Scientist: A glutamate sits among the hydrophobic side chains of a helix on our target, a STAS/SEC14 domain-containing protein from Pontibacter. The binder is a nanobody, numbered sequentially rather than by an antibody scheme.

Target: MTKIAELTSATGKTFLTIAYDAANNWIYNNWIGYVSPENVKLGSIAVLEAFQTHQTPYGLNDNQELVGRWDEAVDWIEQVWMPQAAAAGLRCYAHVTNQESFAAASAAEMESRTNGLFQMRIFGDMDSAKTWLKECQKSES

Starting nanobody: QLQLVESGGGLVQAGGSMRLSCAASRNIDLQPVGWHRQAPGKQRELVAKIFLESLDYADSVKGRFTISRDNTKNTVYLQMNSLKVEDTAVYYCAAYIILDKKTYWGQGTQVTVSS

Computed backbone of the complex, before any changes:
């Protein structure tokens, strides 16, 4: 994968890395540690730009290392980010979570709010997420 | 790669109004965007900035200038009212692209306020 960006918090800790997976033609996001609601917005804006510049409608959003709740940002994601991501051509967005985490609860709430703008699904492991994304790609060809 | 093109500058009498436009080559709706100005012999200074719901203004322009954006046109505006001779400068549009960690600048538009 080709690294696109690395975002750091005010204390200098990396909270998000963004890469392009050319072999699979998707954007890969890795969220790490505690991420404030403000940094969820900043990171999500960077992810949107990655979709626009790499012209891929597929994303793999890795939350396995994400700690704590981020549902304070869900309203903004639904109202601001999702319409812009759909307009940028996002079609399938897979989330990988630790099923027992607070982050998984936030992802489930966000999934219920897509309103058909694009497909979003939550998975407990990377292989299931990647399989689903590949199925999304086949249904378009 | 982002191009910014300013327009709307020119000559105006003191007390008058003028609106500057900054057209972006692509969607910058969610990026920090600002207007800066540089008078002859002076350093470039921030005039106004917009990011999400946050607006910031230099003290020298508060109450007279308003920054806004039209997301349907990829355009950011600076409405300048009650213009003073001291507002005479080249005005630059700037956008910070979060993914790139880089500020992109326009070429500038001249504003001249005559007494």
């Amino acid at each position: 994968m080709t690294k696109i960006a690395e975002l750091t918090s005010a204390t200098g800790k990396t909270f998000l890395t963004i890469a392009y997976d050319a072999a699979n033609n998707w954007i890969y996001n890795n969220w790490i540690g505690y991420v404030s609601p403000e940094n969820v917005k900043l990171g999500s804006i960077a992810v949107l730009e990655a979709f626009q510049t790499h012209q891929t409608p597929y994303g793999l959003n890795d939350n396995q290392e994400l700690v704590g709740r981020w549902d304070e940002a869900v309203d903004w994601i639904e109202q601001v980010w999702m319409p812009q991501a759909a307009a940028a051509g996002l079609r399938c967005y897979a989330h990988v979570t630790n099923q027992e985490s607070f982050a998984a609860a936030s992802a489930a709430e966000m999934e219920s709010r897509t309103n058909g703008l694009f497909q979003m699904r939550i998975f407990g492991d990377m292989d299931s997420a990647k399989t689903w994304l590949k199925e999304c790609q086949k249904s378009e060809s | 790669q982002l191009q910014l093109v300013e327009s709307g500058g020119g000559l105006v009498q003191a007390g008058g109004s003028m609106r500057l436009s900054c057209a972006a080559s692509r969607n910058i709706d969610l990026q920090p965007v600002g207007w800066h100005r540089q008078a002859p012999g002076k350093q470039r200074e921030l005039v106004a900035k917009i990011f999400l719901e946050s607006l910031d203004y230099a003290d020298s322009v508060k109450g007279r200038f308003t920054i806004s954006r039209d997301n349907t046109k990829n355009t950011v505006y600076l409405q300048m009212n009650s213009l003073k001779v001291e507002d005479t400068a080249v005005y630059y549009c700037a956008a910070y692209i979060i993914l790139d960690k880089k500020t992109y600048w326009g070429q500038g538009t001249q504003v001249t306020v005559s007494s």

Colleague: That is target E49. I'll mark target residues that way; all others are the binder's. Every structure and outcome here comes from computation, not experiment.

Scientist: D29 in CDR1 grazes target Q84, and F51 in CDR2 rests on target L42 and I45. Would dropping D29N+F51A from the panel mean missing a better binder?

Colleague: Yes, it is predicted to bind better and becomes the template for subsequent mutants. N29 hydrogen-bonds to target Q84, and A51 loses contact while L52 meets target L42. The new bond may help, but neither substitution is isolated.

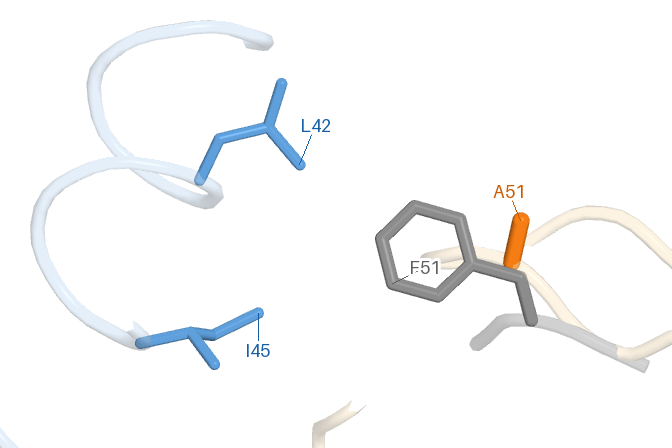
F51A, old side chain gray and new orange, with target L42 and I45 in blue. Dashes in these pictures mark polar contacts in a single prediction; the description keeps to bonds found in a majority of the models.

Scientist: Consider L52Y, where the CDR2 leucine touches target E38 and L42. Does it raise, lower or preserve binding?

Colleague: It lowers predicted binding. Y52 lies against target K41, L42 and I45, while I97 leaves target E49. The larger ring may shift the neighboring loops.

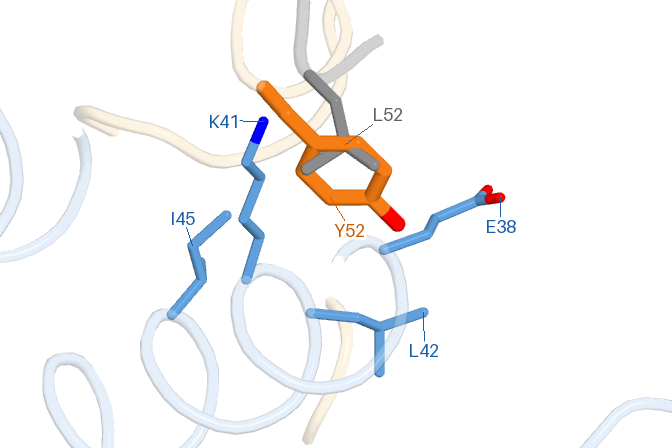
L52Y with target E38, K41, L42 and I45.

Scientist: Q31 in CDR1 hydrogen-bonds to target E49. Evaluate the effect of Q31T on affinity.

Colleague: Computed affinity increases, making this the template. T31 only brushes target E49, and R26 loses its salt bridge there, but the I98 backbone now bonds to that glutamate and L30 reaches target W81. A shorter side chain may let CDR3 approach.

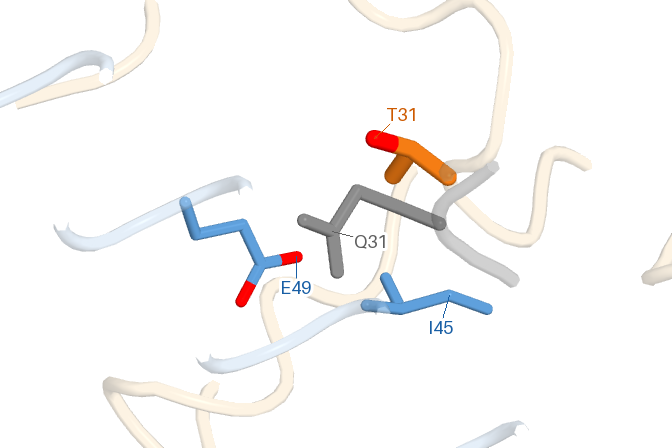
Q31T with target I45 and E49.

Scientist: R26 in CDR1 grazes target T53, and K101 in CDR3 hydrogen-bonds to the backbone of target E6. Tell me whether R26H+K101E affects binding.

Colleague: It seems to: modelled binding weakens. Neither new residue holds a contact. Making the binder more negative near target glutamates may hurt, though either substitution could be responsible.

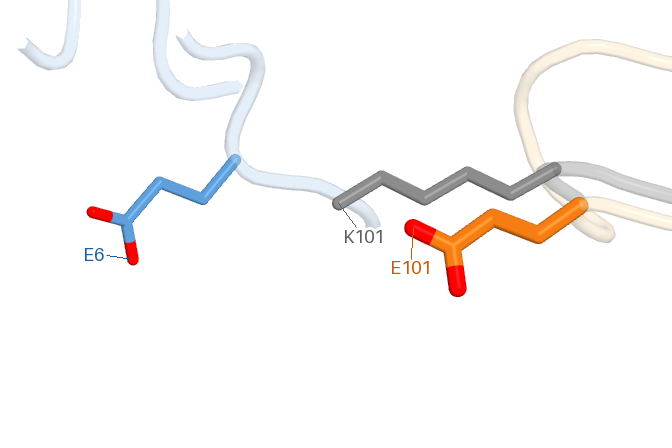
K101E with target E6.

Scientist: T31 brushes target E49, while D100 in CDR3 has no stable contact. If I skip T31Q+D100N, do I miss a better binder?

Colleague: No, predicted binding is about the same, so the template stays. Q31 grazes target I45 and E49, and N100 remains free. R26 regains its salt bridge and E53 bonds to target W76, perhaps offsetting the lost backbone bonds from I98 and L99 to target E49.

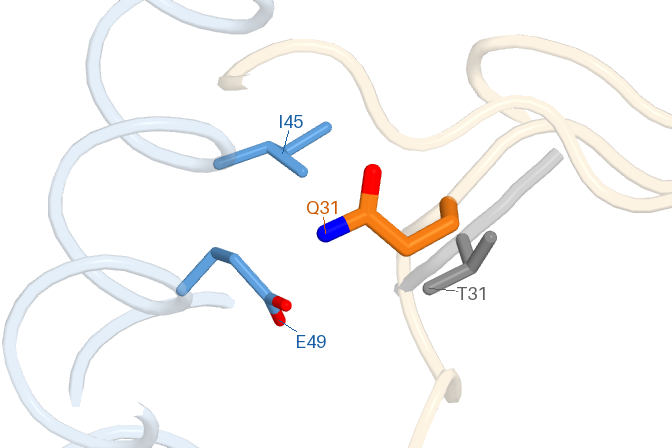
T31Q with target I45 and E49.

Scientist: L99 in CDR3 touches target I4, E49 and A50, besides making that backbone bond. Does L99V raise, lower or preserve binding?

Colleague: It preserves predicted binding, and the template keeps leucine. V99 retains the bond and touches target I4, A5, A46 and E49, though K101 releases target E6. A smaller aliphatic residue apparently fits too.

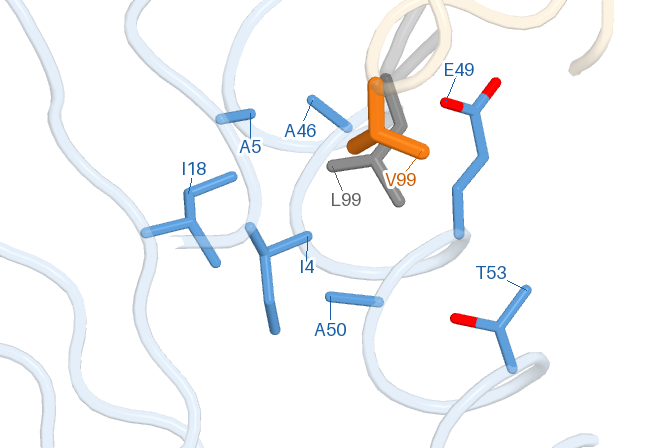
L99V with target I4, A5, A46, E49 and A50.

Scientist: I98 in CDR3 covers target L42, I45 and A46, its backbone bonded to target E49. What does I98L do to affinity?

Colleague: Computed affinity decreases. L98 keeps the bond but, of those three, touches only target I45. Moving the side-chain branch seems to loosen packing in this template.

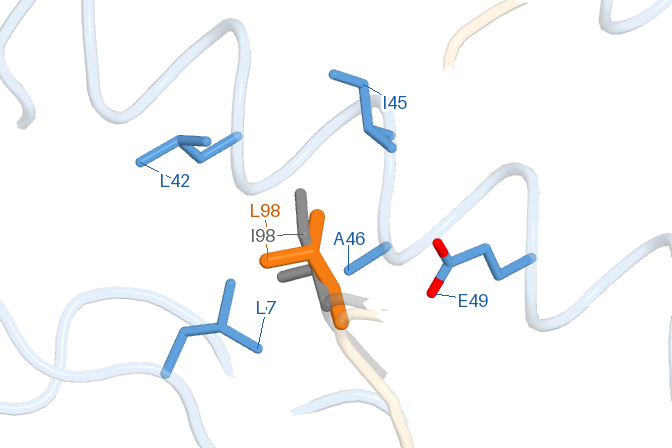
I98L with target L42, I45, A46 and E49.

Scientist: R26 has only its glancing contact with target T53. Does R26I affect binding?

Colleague: Apparently so: predicted binding weakens. I26 makes no lasting contact, and K101 loses its bond to target E6. Arginine's charge or reach may matter more than its contact suggests.

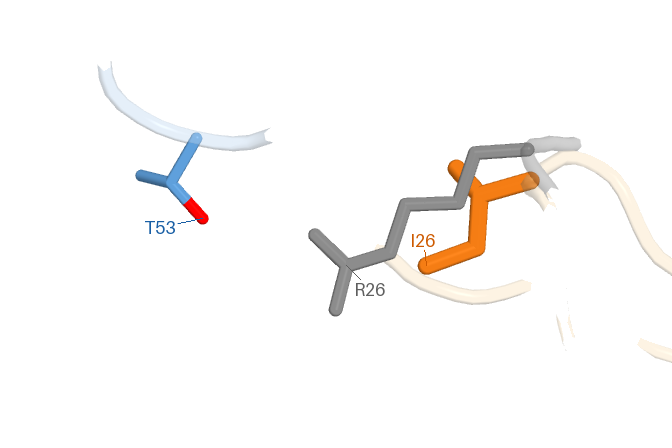
R26I with target T53.

Scientist: L55 in CDR2 has no regular partner on the target. Would leaving out L55I cost me a better binder?

Colleague: No, it is expected to bind about the same and isn't carried forward. I55 also lacks a partner, so the position probably lies outside the interface.

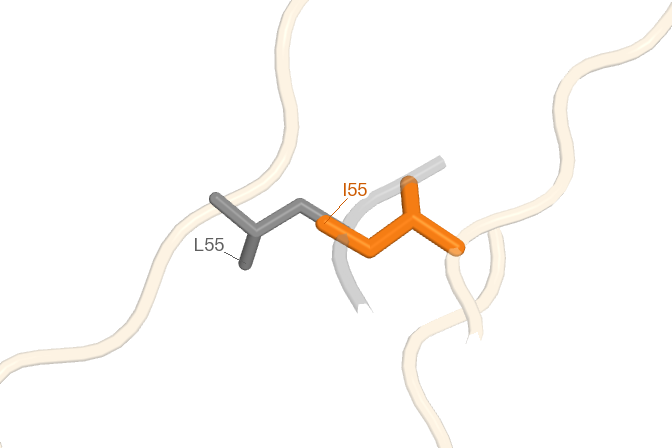
L55I, with no target residue close enough to draw.

Scientist: E53 in CDR2 forms a salt bridge with target K41 and leans on target W76. Consider E53I: does binding rise, fall or hold?

Colleague: Predicted binding falls sharply. No reliable pose emerges, so the new contacts are unknown. Isoleucine cannot pair with the lysine's charge, which is a plausible cause.

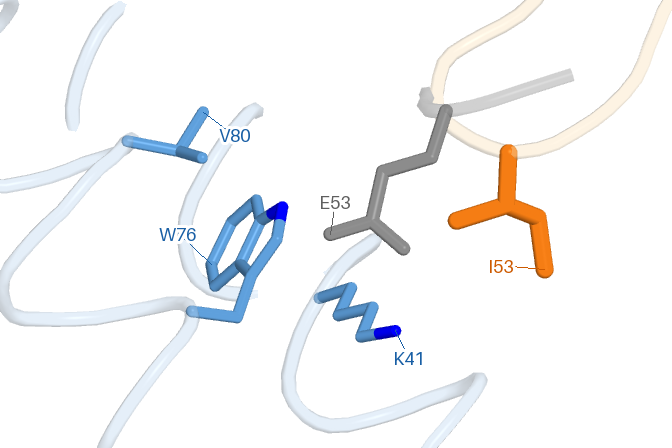
E53I with target K41, W76 and V80.

Scientist: Back to R26, at the edge of target T53. Evaluate R26L.

Colleague: Modelled affinity decreases. L26 finds no stable contact, and L30 comes off target L48. As with isoleucine, a hydrophobic chain seems a poor substitute for a long, charged one.

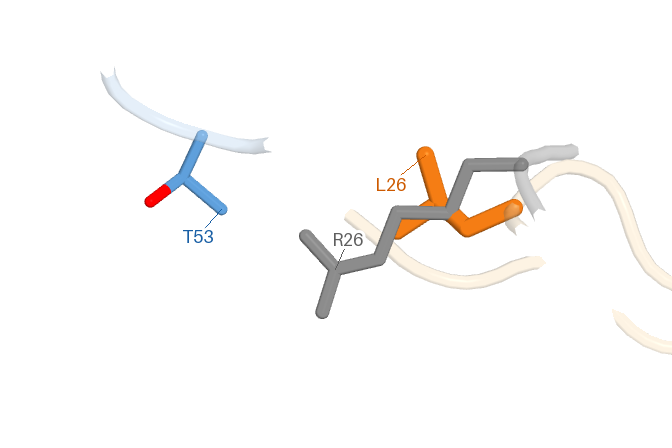
R26L with target T53.

Scientist: I97 in CDR3 skims target E49, while I98 bonds to it and covers target L42, I45 and A46. Tell me whether I97S+I98L affects binding.

Colleague: It seems to: predicted binding improves, and this becomes the template. S97 hydrogen-bonds to target E49, L98 keeps all the isoleucine's contacts, and L52 gains target E38. Since I98L alone fares worse, the small, polar serine probably makes the difference.

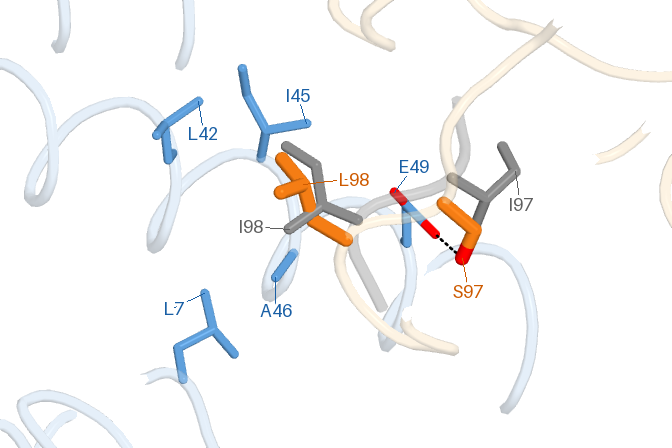
I97S+I98L with target L42, I45, A46 and E49.

Scientist: L52 now touches target E38, K41 and L42, and S97 bonds to target E49. Would omitting L52V+S97N mean missing a better binder?

Colleague: No, drop it; predicted binding declines steeply. V52 moves to target I45 and W76, E53 rests against target K41, and N97 hardly reaches target E49. The lost hydrogen bond may matter, but so may the valine's shift.

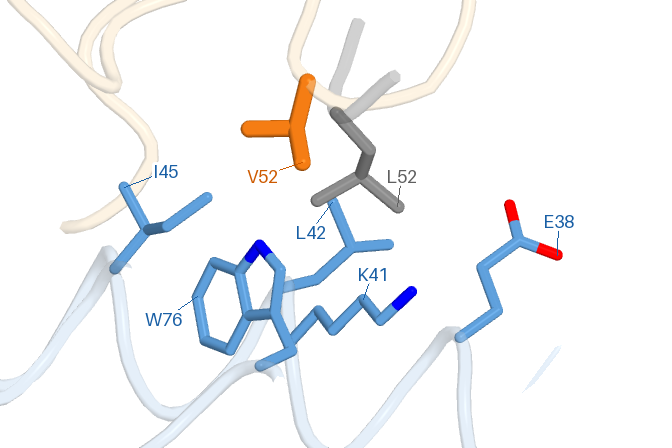
L52V with target E38, K41, L42, I45 and W76.

Scientist: A51 makes no lasting contact. Does A51F, restoring the starting residue, raise, lower or preserve binding?

Colleague: It raises computed binding and joins the template. F51 covers target L42 and I45, while L52 gives up its three partners. The ring apparently suits this hydrophobic patch, suggesting that D29N+F51A gains despite losing it.

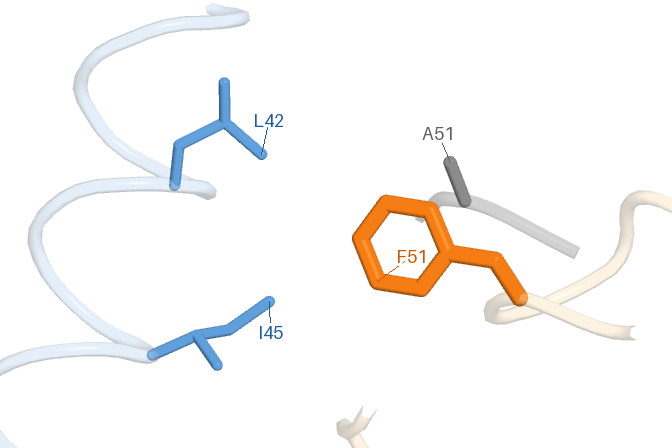
A51F with target L42 and I45.

Scientist: L99 sits against target I4, A5, E49 and A50, with its backbone bond intact. How does L99F change affinity?

Colleague: Predicted affinity decreases greatly. F99 keeps the same contacts, while L98 loses target A46. Crowding is possible, given that valine is tolerated, but the contacts don't explain so large a drop.

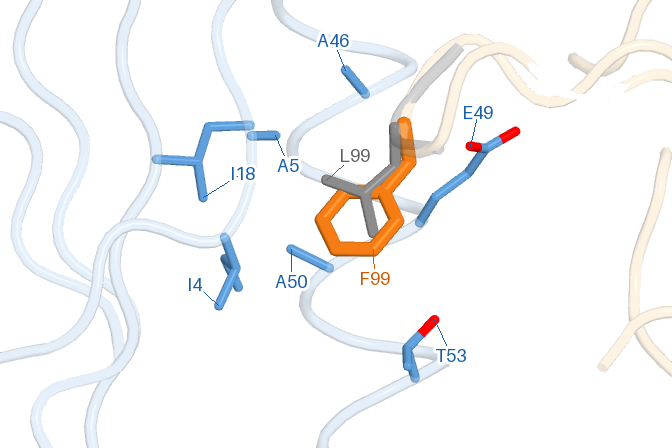
L99F with target I4, A5, A46, E49 and A50.

Scientist: L30 in CDR1 nestles among target I45, L48, W76, V80 and Q84, and F51 covers target L42 and I45. Does L30F+F51M affect binding?

Colleague: Modelled binding weakens greatly. F30 touches target L48, Q52, Q84 and A88, and M51 keeps only target I45. N27, T31 and L52 gain contacts, but R26 and N29 lose their polar bonds. The ring at 30 may push the binder out of place, though F51M could contribute.

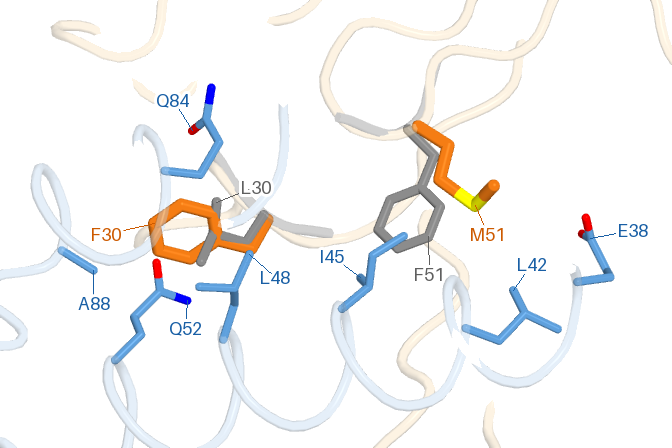
L30F+F51M, the old binder overlaid on the new pose, with target L42, I45, L48, Q52, Q84 and A88.

Scientist: In this template R26 forms a salt bridge with target E49 and hydrogen-bonds to target Q52; Y96 in CDR3 has no stable contact. Would dropping R26W+Y96F lose a better binder?

Colleague: No, predicted binding declines sharply. W26 merely grazes target Q52, and F96 target E49. Losing arginine's polar bonds is a likely cause, although the substitutions aren't separated.

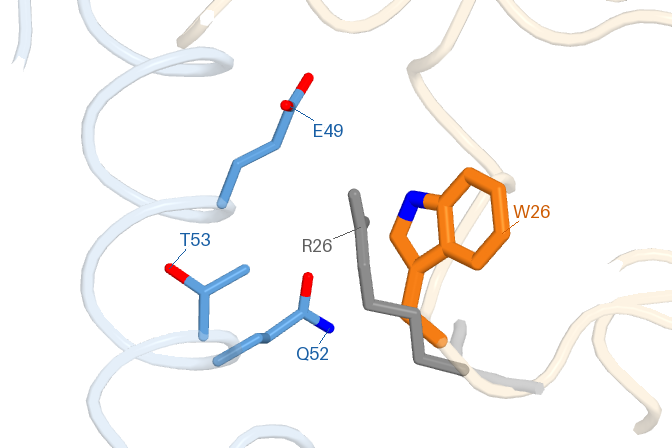
R26W with target E49, Q52 and T53.

Scientist: R26 and S97 both engage target E49, and R26 also holds target Q52. Consider R26T+S97N: does binding rise, fall or hold?

Colleague: Computed binding falls a long way, with no dependable pose to inspect. Disturbing two partners of the same glutamate may be too much.

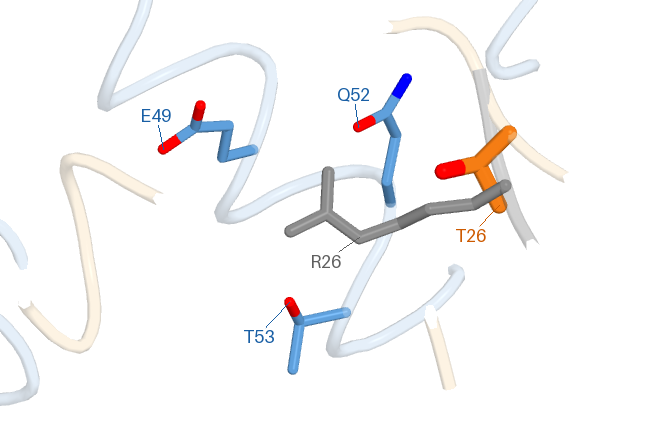
R26T with target E49, Q52 and T53.

Scientist: Which design ranks best overall?

Colleague: The one carrying D29N+Q31T+I97S+I98L, with F51 as at the start. It is predicted to bind far better than the starting nanobody, through a confidently modelled interface.

Final nanobody: QLQLVESGGGLVQAGGSMRLSCAASRNINLTPVGWHRQAPGKQRELVAKIFLESLDYADSVKGRFTISRDNTKNTVYLQMNSLKVEDTAVYYCAAYSLLDKKTYWGQGTQVTVSS

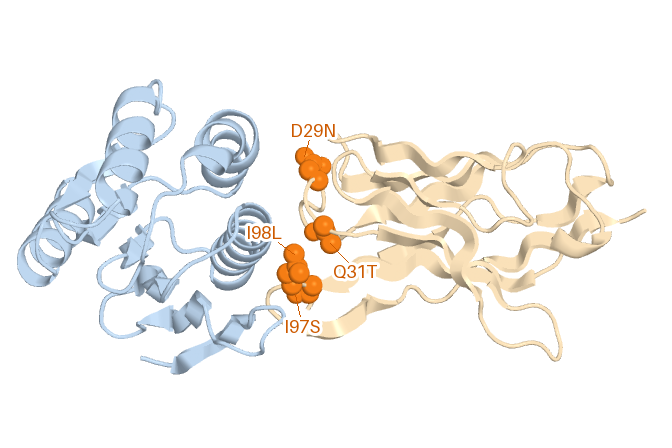
The final complex, target pale blue and binder pale orange, with side chains that differ from the start as orange spheres.

Scientist: So what does this target want from a binder?

Colleague: The predictions favor surrounding target E49 with polar partners: arginine at 26, serine at 97, and the backbone of 98 and 99, with a short threonine at 31 apparently leaving room. Asparagines at 27 and 29 bond to target Q84, and lysine at 101 to the backbone of target E6.

For the hydrophobic surface around target I45, they favor leucine at 30, phenylalanine at 51, and leucine at 98 when paired with S97. Position 99 takes leucine or valine. They argue against aromatic rings at 52 or 99, isoleucine in place of E53, and replacing R26. F30, N97 and E101 also look unfavorable, though each appears only alongside another substitution.